# Fitting a minibinder to the surface of an SCP2 domain

A patch made largely of leucine, isoleucine, valine and proline poses an awkward chemical problem. These side chains cannot form hydrogen bonds, so a binder has to recognize them by shape while also accommodating the lysines and exposed backbone nearby. Our target, a bacterial SCP2 domain-containing protein, presents such a site across two helical segments and the strand and loop between them.

Target sequence: MPVFESTEKMYEVLGGLFTGLMNDEEVFEKALKANITILFNISEPNGQIWLDPKSQGVICGKADLKPDVTMELSGDTCHHFWLKNISLPVAIAKRKVKTKGPLPKVLKLLPLLKPAHEAYPEIAKANNLPL

Starting minibinder, 90 residues: SAEYLVELLIDILEGMDQGEDENLEDVEVPIILVGVRVSQRNRDRLQRIGRKVKAKSIVVKKIVENGRKGVAIVLEMWGENIPFVLFEDD

Predicted structure:
């Protein structure tokens, strides 16, 4: 069974994670400086989560935006990635994640995600998701 | 082997790049090897990656974390150290 029972549940959990991330002043300033719009294009359940520091920070669902970096992955892979159960290199090697975008922008993104990795285990636990 | 894991990480880094070929900077990027051998072919591939992302340096090293043996390629970019890690049991 999928970790996220519905797109709406996935948006609540992952949207909340990223919104919390972007409410951190230091993280938000770094995201603005990087000026990278990121799309998480998720399947099973289907969903789109945008990180766009210039406009609103986090948008769940379709948006009239052009991503600099797209991450394509399943909801289950996304969950395990944020739990640190699978690393990005391993997920790519196993074809569970596909990144789209120029390598400099993809690499510049990675340090910005660290606070989300640190926050997610407690969020997952609070939502009774598998650990 | 460590050499194989380094080659696999290089494959992954190259595969992540969806950009078009552009003029690379003509500035050599220092590549530092710590406890691991890297073929000349793979060092040339790392040089190309480093120039493309404008890295100040690249460190390739063996690592051990929580009893797991692996390798890391660390790119120094914009005052950050960006590690790319793969373990033997991955």
């Amino acid at each position: 069974m999928p970790v996220f029972e519905s797109t709406e549940k996935m948006y609540e959990v992952l949207g909340g994670l990223f919104t919390g991330l972007m409410n951190d002043e230091e993280v938000f300033e770094k995201a603005l400086k990087a000026n990278i719009t990121i799309l998480f294009n998720i399947s099973e359940p289907n969903g789109q989560i945008w990180l766009d520091p210039k406009s609103q920070g986090v948008i769940c669902g379709k948006a009239d935006l052009k991503p600099d970096v797209t991450m394509e992955l399943s909801g289950d892979t996304c969950h395990h990635f944020w739990l640190k159960n699978i690393s990005l290199p391993v997920a790519i090697a196993k074809r569970k994640v596909k990144t789209k975008g120029p390598l400099p922008k993809v690499l510049k993104l990675l340090p910005l995600l660290k606070p989300a990795h640190e926050a997610y285990p407690e969020i997952a636990k609070a939502n009774n998701l598998p650990l | 082997s460590a050499e194989y894991l380094v080659e696999l990480l290089i494959d992954i880094l190259e595969g992540m790049d969806q950009g078009e070929d552009e003029n690379l900077e003509d500035v050599e990027v220092p590549i530092i090897l710590v406890g691991v051998r890297v073929s000349q072919r793979n060092r040339d591939r790392l040089q190309r990656i480093g120039r493309k992302v404008k890295a100040k340096s690249i460190v390739v090293k063996k690592i051990v974390e929580n009893g797991r043996k692996g390798v890391a390629i660390v790119l120094e970019m914009w005052g950050e150290n960006i590690p790319f890690v793969l373990f033997e049991d991955d």

All structures and binding effects here come from a computer model's assessment of the interface, and none is measured. Each variant is made from the best design so far, called the working design, and compared with it. Mutations always refer to the binder.

## The binder's loops and sheet

The first variant combines M16A, D17S, M77I and I82L. In the binder's first helix, M16 rests against target I92 and L103, while the adjacent loop residue D17 touches L103 and hydrogen-bonds to its backbone. In the binder's sheet, M77 meets target L107, and I82 meets L107 and P111.

The predicted effect is strongly negative, and the model cannot place the binder reliably. Lost nonpolar contact is a plausible cause, though the four mutations cannot be judged separately.

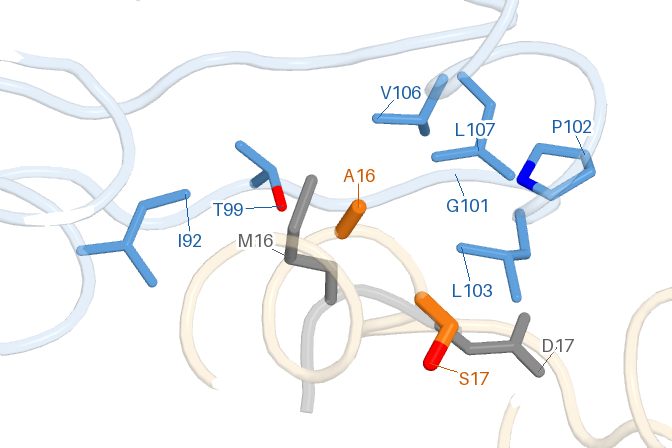
M16A and D17S near target I92, G101 and L103, with old side chains in gray, new ones in orange and target residues in blue. The close-ups each come from a single predicted structure, whose polar contacts are dashed; a bond that most other predictions lack is treated as absent in the text.

Next come L8R, V34E, W78D and V85P. The binder's W78 lies against target K108 and V85 grazes target S87 and P89, while L8 and V34 have no consistent partner on the target.

This combination is predicted to bind better, and all four mutations enter the working design. D78 forms a salt bridge with target K108, which binder M77 now also touches. R8 brushes target A93, P85 keeps the same faint contacts, and E34 makes none. The binder's D17 and Q18 lose their hydrogen bonds to the target backbone. Pairing a carboxylate with lysine is an attractive explanation for the gain, but W78D is not tested alone.

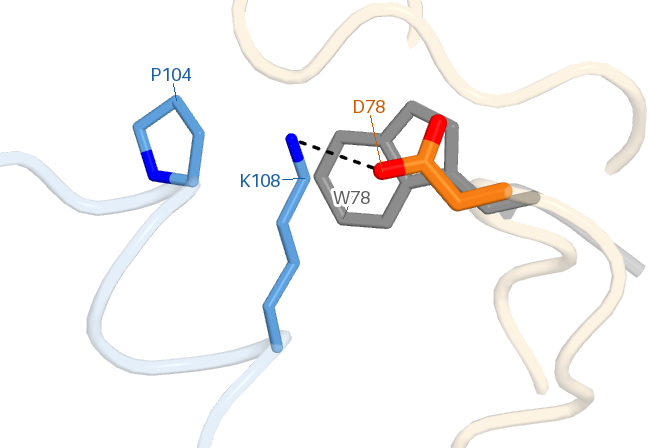
W78D beside target P104 and K108.

D17Y, Q18L, V53Y and E80Q reach across the site. Beforehand, D17 touches target L103, Q18 lies along K100 and G101, and V53, in the binder's second helix, meets target L103, P104 and L107. The binder's E80 forms a salt bridge with target K30.

The variant is far inferior by the score and has no dependable bound structure. The tyrosines may crowd target L103, and glutamine gives up the charge that paired with K30.

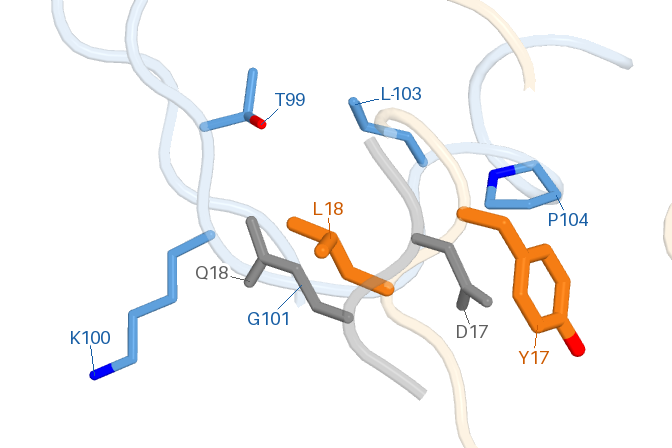
Q18L and D17Y near target K100, G101 and L103.

## Around target L107 and K108

L75G removes a side chain from the binder's third strand that only skims target L107. The mutation is predicted to be tolerated, with no clear gain, so the working design keeps leucine.

G75 has no lasting target contact. Binder V53 loses target L107, while binder L13 picks it up and M16 reaches target V106. L75 seems peripheral enough for its neighbors to compensate, although this says little about how glycine would affect the stability of the fold.

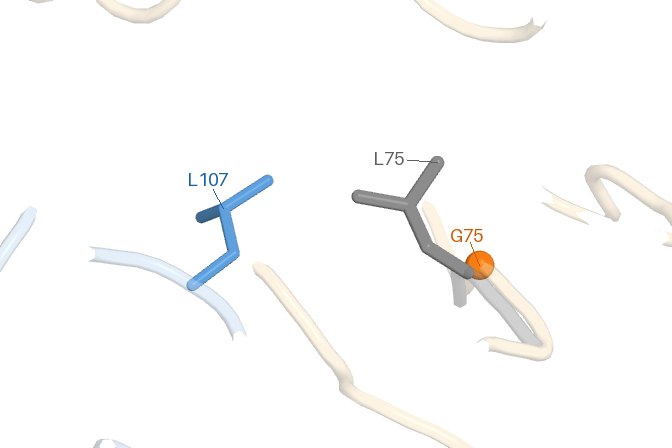
L75G beside target L107.

V53T swaps a methyl group for a hydroxyl where the binder meets target L103, P104 and L107. The predicted effect is about neutral, and valine stays.

T53 holds on to target L103 and P104 but loses L107, which binder L13 and F84 now contact. Binder M16 also gains target V106. Threonine has nearly the shape of valine, which probably explains why it fits.

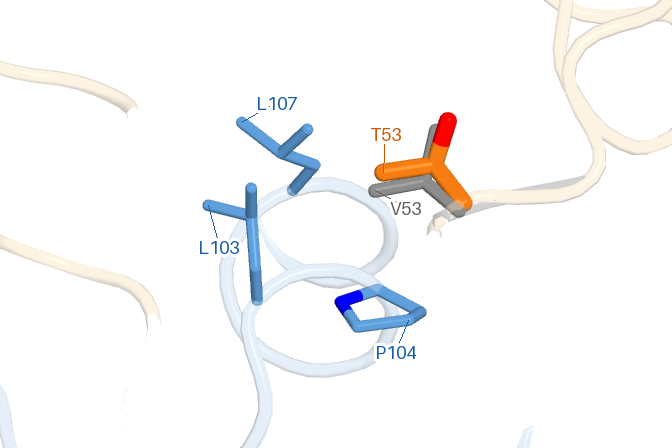
V53T among target L103, P104 and L107.

M77E puts a charge in place of a methionine that spans target P104, L107 and K108. It is expected to reduce affinity sharply.

E77 forms a salt bridge with target K108, but the methionine's packing disappears, as does binder D78's bridge to the same lysine. Restored hydrogen bonds from binder D17 and Q18 do not make up the difference. The design apparently gives up a useful nonpolar contact just to move an ion pair from one residue to the next.

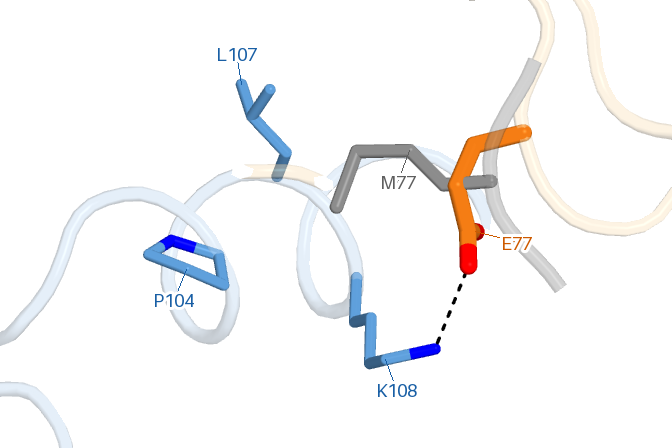
M77E facing target P104, L107 and K108.

## The first helix and the fourth strand

R8P, D17H, E80Y and I82V are made together. R8 has only a glancing contact with target A93, D17 touches L103, E80 pairs with K30, and I82 sits against target L107, L110 and P111.

The set is predicted to be very damaging. H17 contacts target P102 and L103, with a hydrogen bond to the latter's backbone, and Y80 trades K30 for P111. V82 no longer reaches target P111, P8 makes no steady contact, and binder D78 loses its salt bridge. The missing ion pairs may matter, as may a proline within a helix.

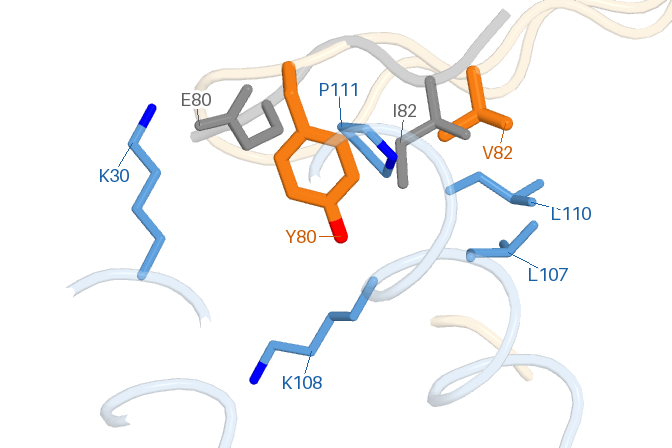
I82V and E80Y with target K30, L107, L110 and P111.

Another variant carries I12V, L13W, V53Y and P85Y. The binder's I12 nestles against target P89, I92 and A93, and V53 against L103, P104 and L107. Binder L13 is only lightly in touch with target L103 and L107, as P85 is with S87 and P89.

Predicted binding is much worse, and no convincing complex emerges. Three new aromatic side chains may be more bulk than these surfaces can accommodate.

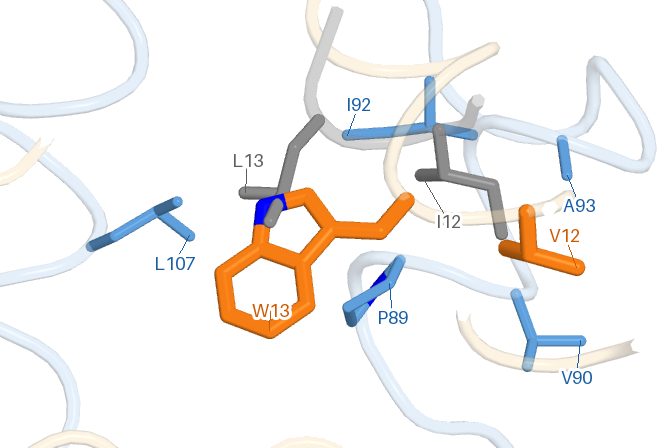
I12V and L13W near target P89, I92, A93 and L107.

L9M, D17V, Q18T and K52L alter both binder helices and the loop after the first. L9 contacts target P89, D17 contacts L103, Q18 contacts K100 and G101, and K52 just reaches P104.

The predicted effect is heavily negative, with the binder's position left uncertain. Adjacent beta-branched residues might distort the loop, but there are no reliable contacts to check that idea against.

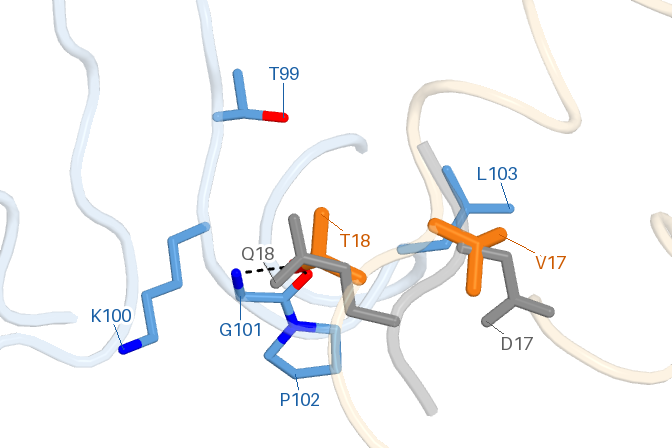
Q18T and D17V along target residues T99 through L103.

E80F, on its own, replaces the fourth-strand glutamate that pairs with target K30. The result is far inferior to the working design by the score.

The ring settles against target P111 and the K30 bridge is gone. Nearby, binder M77 loses target L107 and K108, and D78 loses its salt bridge too. Glutamate may therefore help hold this whole edge of the binder in place, a job that an added hydrophobic contact does not seem to replace.

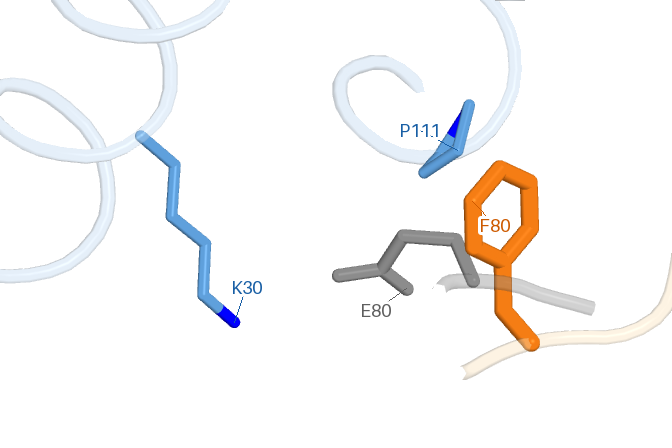
E80F with target K30 and P111.

## Across the face from target P89 to P111

I12V, M16N, P85V and D90Y change the side facing the target helix around I92. Binder I12 touches target P89, I92 and A93, and M16 spans I92 and L103. Near the binder's C terminus, P85 skims target S87 and P89, and D90 rests on target V90.

These mutations are expected to reduce affinity greatly, and the binder shifts. Y90 spreads over target V90, A93 and K94, while N16 hydrogen-bonds to the backbone of T99. However, the methionine's packing is lost, V12 gives up target A93, and binder V53 and M77 both leave target L107. Gains at the rim probably cannot pay for a loosened center.

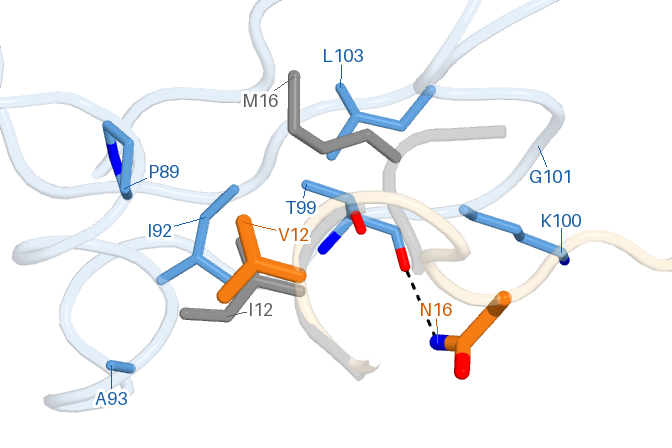
M16N and I12V near target P89, I92, T99 and L103, with the old binder laid onto the new pose.

I49W, M77F, E80D and D90I form the next set. I49 grazes target L103, M77 covers P104, L107 and K108, E80 pairs with K30, and binder D90 touches target V90.

The variant is predicted to bind far worse, and its placement is unresolved. Rigid rings may fit poorly where isoleucine and flexible methionine sat, and aspartate has less reach than glutamate, but the cause cannot be isolated.

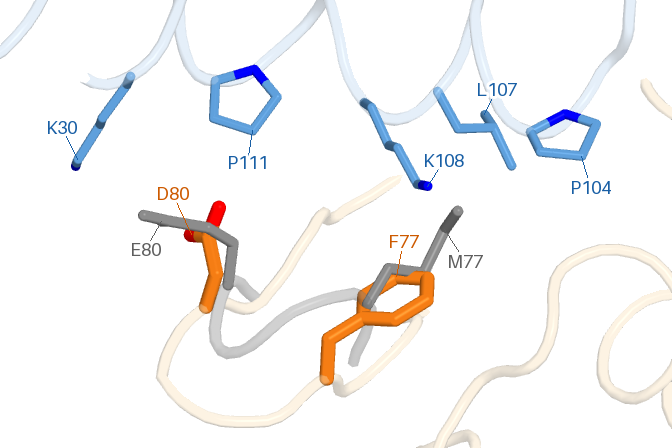
M77F and E80D near target K30, L107 and K108, with the variant laid onto the earlier design's pose.

With M16E, D78G, E80V and F84I, the charges are redistributed. M16 lies against target I92 and L103, D78 and E80 pair with target K108 and K30 respectively, and F84 rests on target P89.

The combination is predicted to be severely damaging. E16 makes only fleeting contact with target T99 and G101, and neither G78 nor V80 engages the target, although I84 keeps P89 and adds L107. Losing a central nonpolar contact along with both salt bridges is the likely reason.

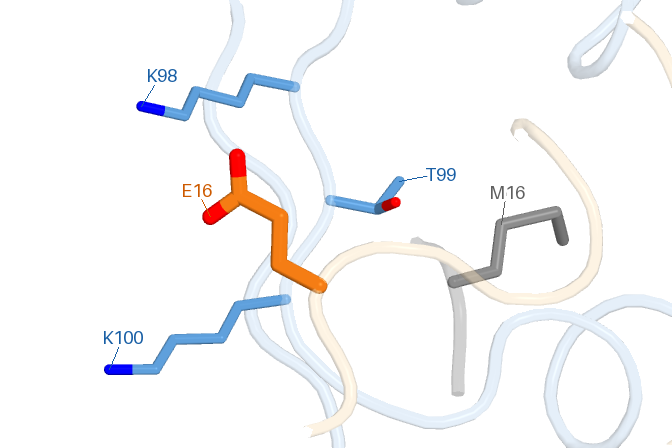
M16E near target K98, T99 and K100, with the old binder laid onto the new pose.

I12W, D17Y, I82W and L86Y each introduce an aromatic ring. I12 normally meets target P89, I92 and A93, and I82 meets L107, L110 and P111. Binder D17 touches target L103, while L86 only brushes target V90.

The predicted effect is strongly negative, and the model finds no trustworthy arrangement of the pair. Both isoleucines already sit close against the target, so tryptophan may simply push the surfaces apart.

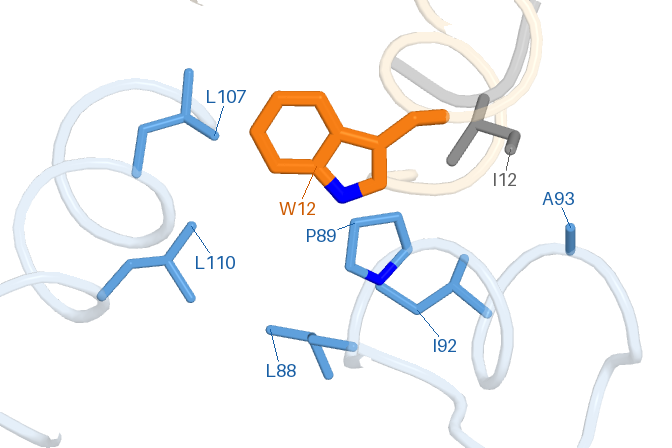
I12W among target P89, I92, A93 and L107.

## Beside target I92

M16A, this time alone, trims the side chain spanning target I92 and L103 to a methyl group. It is expected to reduce affinity by a wide margin.

A16 loses both contacts. Its backbone hydrogen-bonds to target T99, and binder D17 and Q18 regain their bonds to target L103 and G101. The methionine's long nonpolar reach appears to be worth more than these polar links, which agrees with the variants carrying asparagine or glutamate here.

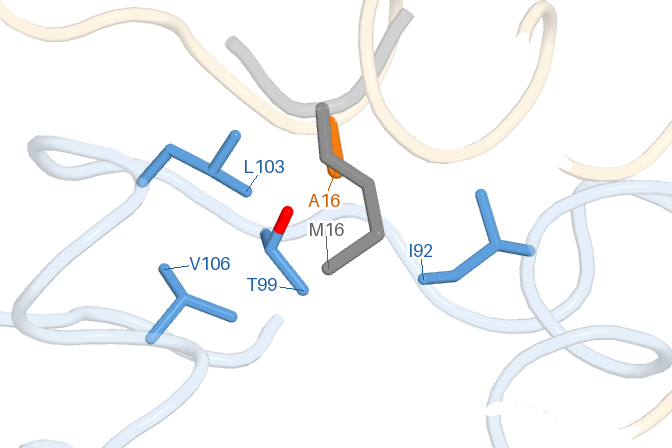
M16A with target I92, T99, L103 and V106.

One residue earlier in the helix, G15I adds a side chain where glycine has no stable target contact. The mutation is predicted to be advantageous and joins the working design.

I15 lies against target I92, alongside binder I12 and M16. It probably extends the hydrophobic patch without displacing existing contacts, and replacing a flexible glycine may also steady the helix.

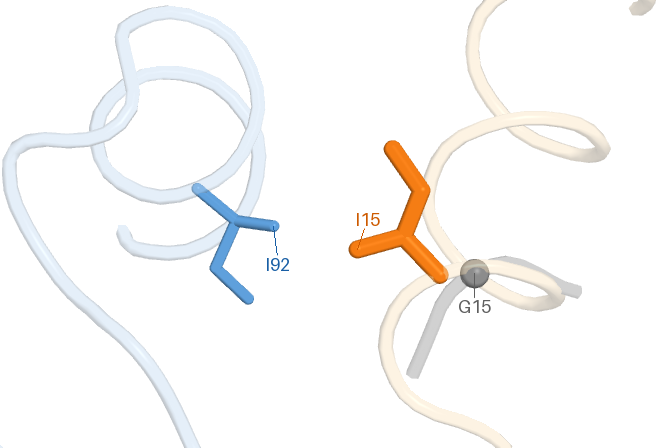
G15I beside target I92.

I15F then exchanges that isoleucine, in contact with target I92, for an aromatic ring. The two designs are about level by the score, so I15 is retained.

F15 keeps target I92 and also reaches R95. The position seems to have room for either hydrophobic shape, with little to gain from the extra reach.

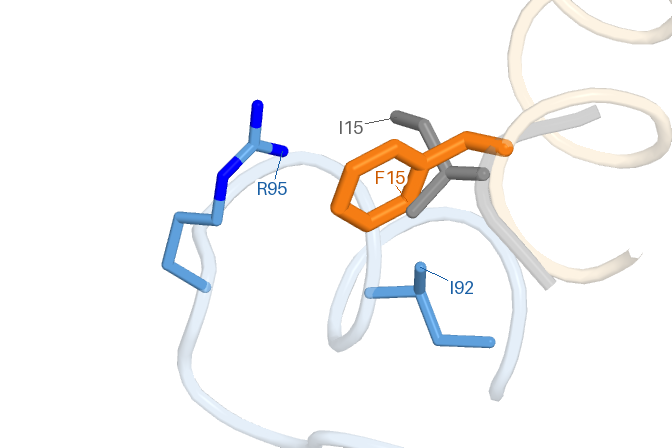
I15F beside target I92 and R95.

## The interface and its surroundings

R8K, L13P, M77E and D90L are tried as a group. R8 grazes target A93, and L13 grazes L103 and L107. Binder M77 sits against target P104, L107 and K108, and D90 against target V90.

The variant is predicted to bind much worse and yields no reliable complex. M77E already carries a large predicted penalty alone, and a proline in the middle of the first helix could add to it.

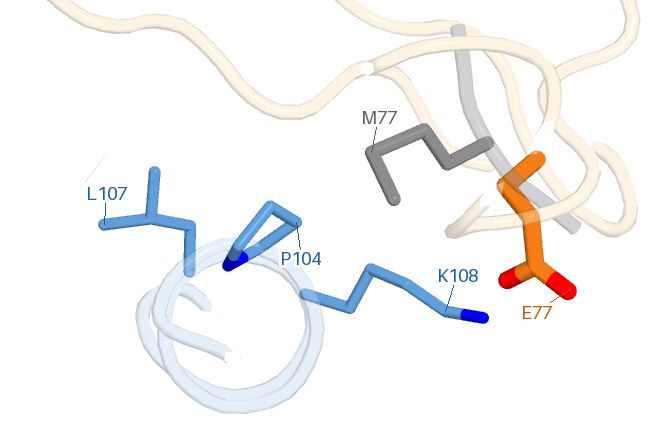
M77E near target P104, L107 and K108.

E20V removes a charge from a binder loop position that has no regular contact with the target. Predicted binding is essentially unchanged, and the mutation is not kept. V20 also stays clear of the target, so this position probably lies outside the interface.

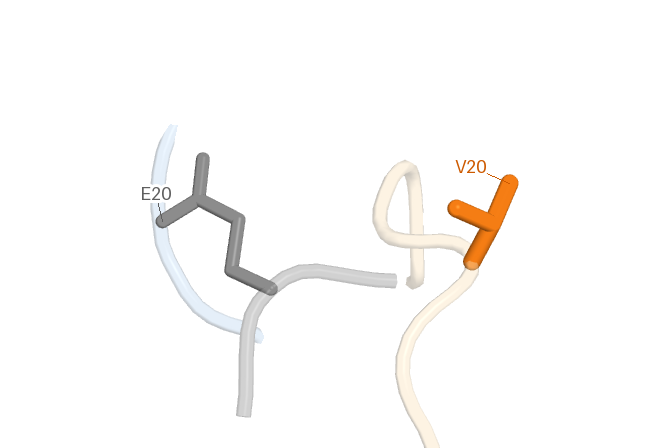
E20V with the old binder laid onto the new pose and no target residue close enough to draw.

## What this target wants from a binder

The best design overall carries L8R, G15I, V34E, W78D and V85P. It is predicted to bind far better than the start, and its interface is modelled with confidence.

Its sequence: SAEYLVERLIDILEIMDQGEDENLEDVEVPIILEGVRVSQRNRDRLQRIGRKVKAKSIVVKKIVENGRKGVAIVLEMDGENIPFPLFEDD

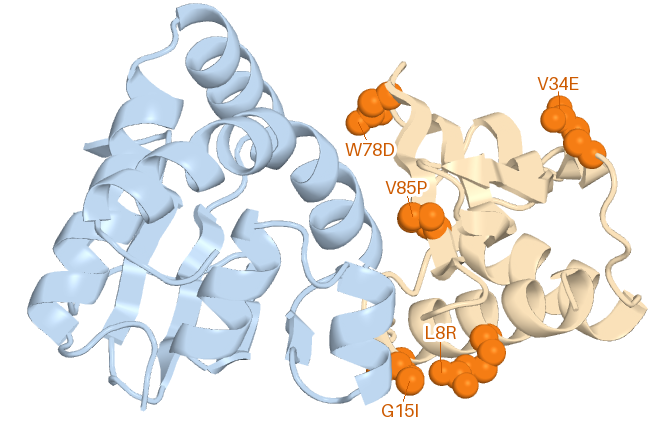
The whole final complex, with the target in pale blue, the binder in pale orange and side chains that differ from the start as orange spheres.

The predictions favor a continuous nonpolar center. The clearest evidence is for two binder methionines, with M16 against target I92, L103 and V106 in the final model, and M77 against P104, L107 and K108. A hydrophobic side chain at binder position 15, either isoleucine or phenylalanine, adds cover for target I92. Binder L9, I12 and F84 gather around target P89, and I82 covers L107, L110 and P111, although none of these is tested alone. Position 53 accepts compact valine or threonine.

At the edge, the predictions favor acidic residues facing target lysines, with glutamate at binder position 80 near K30 and aspartate at 78 paired with K108. The case for E80 includes a single mutation, while that for D78 rests on combined changes.

They argue against shortening or charging the central methionines and against replacing E80 with a hydrophobic residue. More tentatively, they disfavor several bulky rings in already occupied space, and proline in the first helix. Extra hydrogen bonds and salt bridges appear in some of the poorly ranked variants, so each new contact should be weighed against the packing it displaces.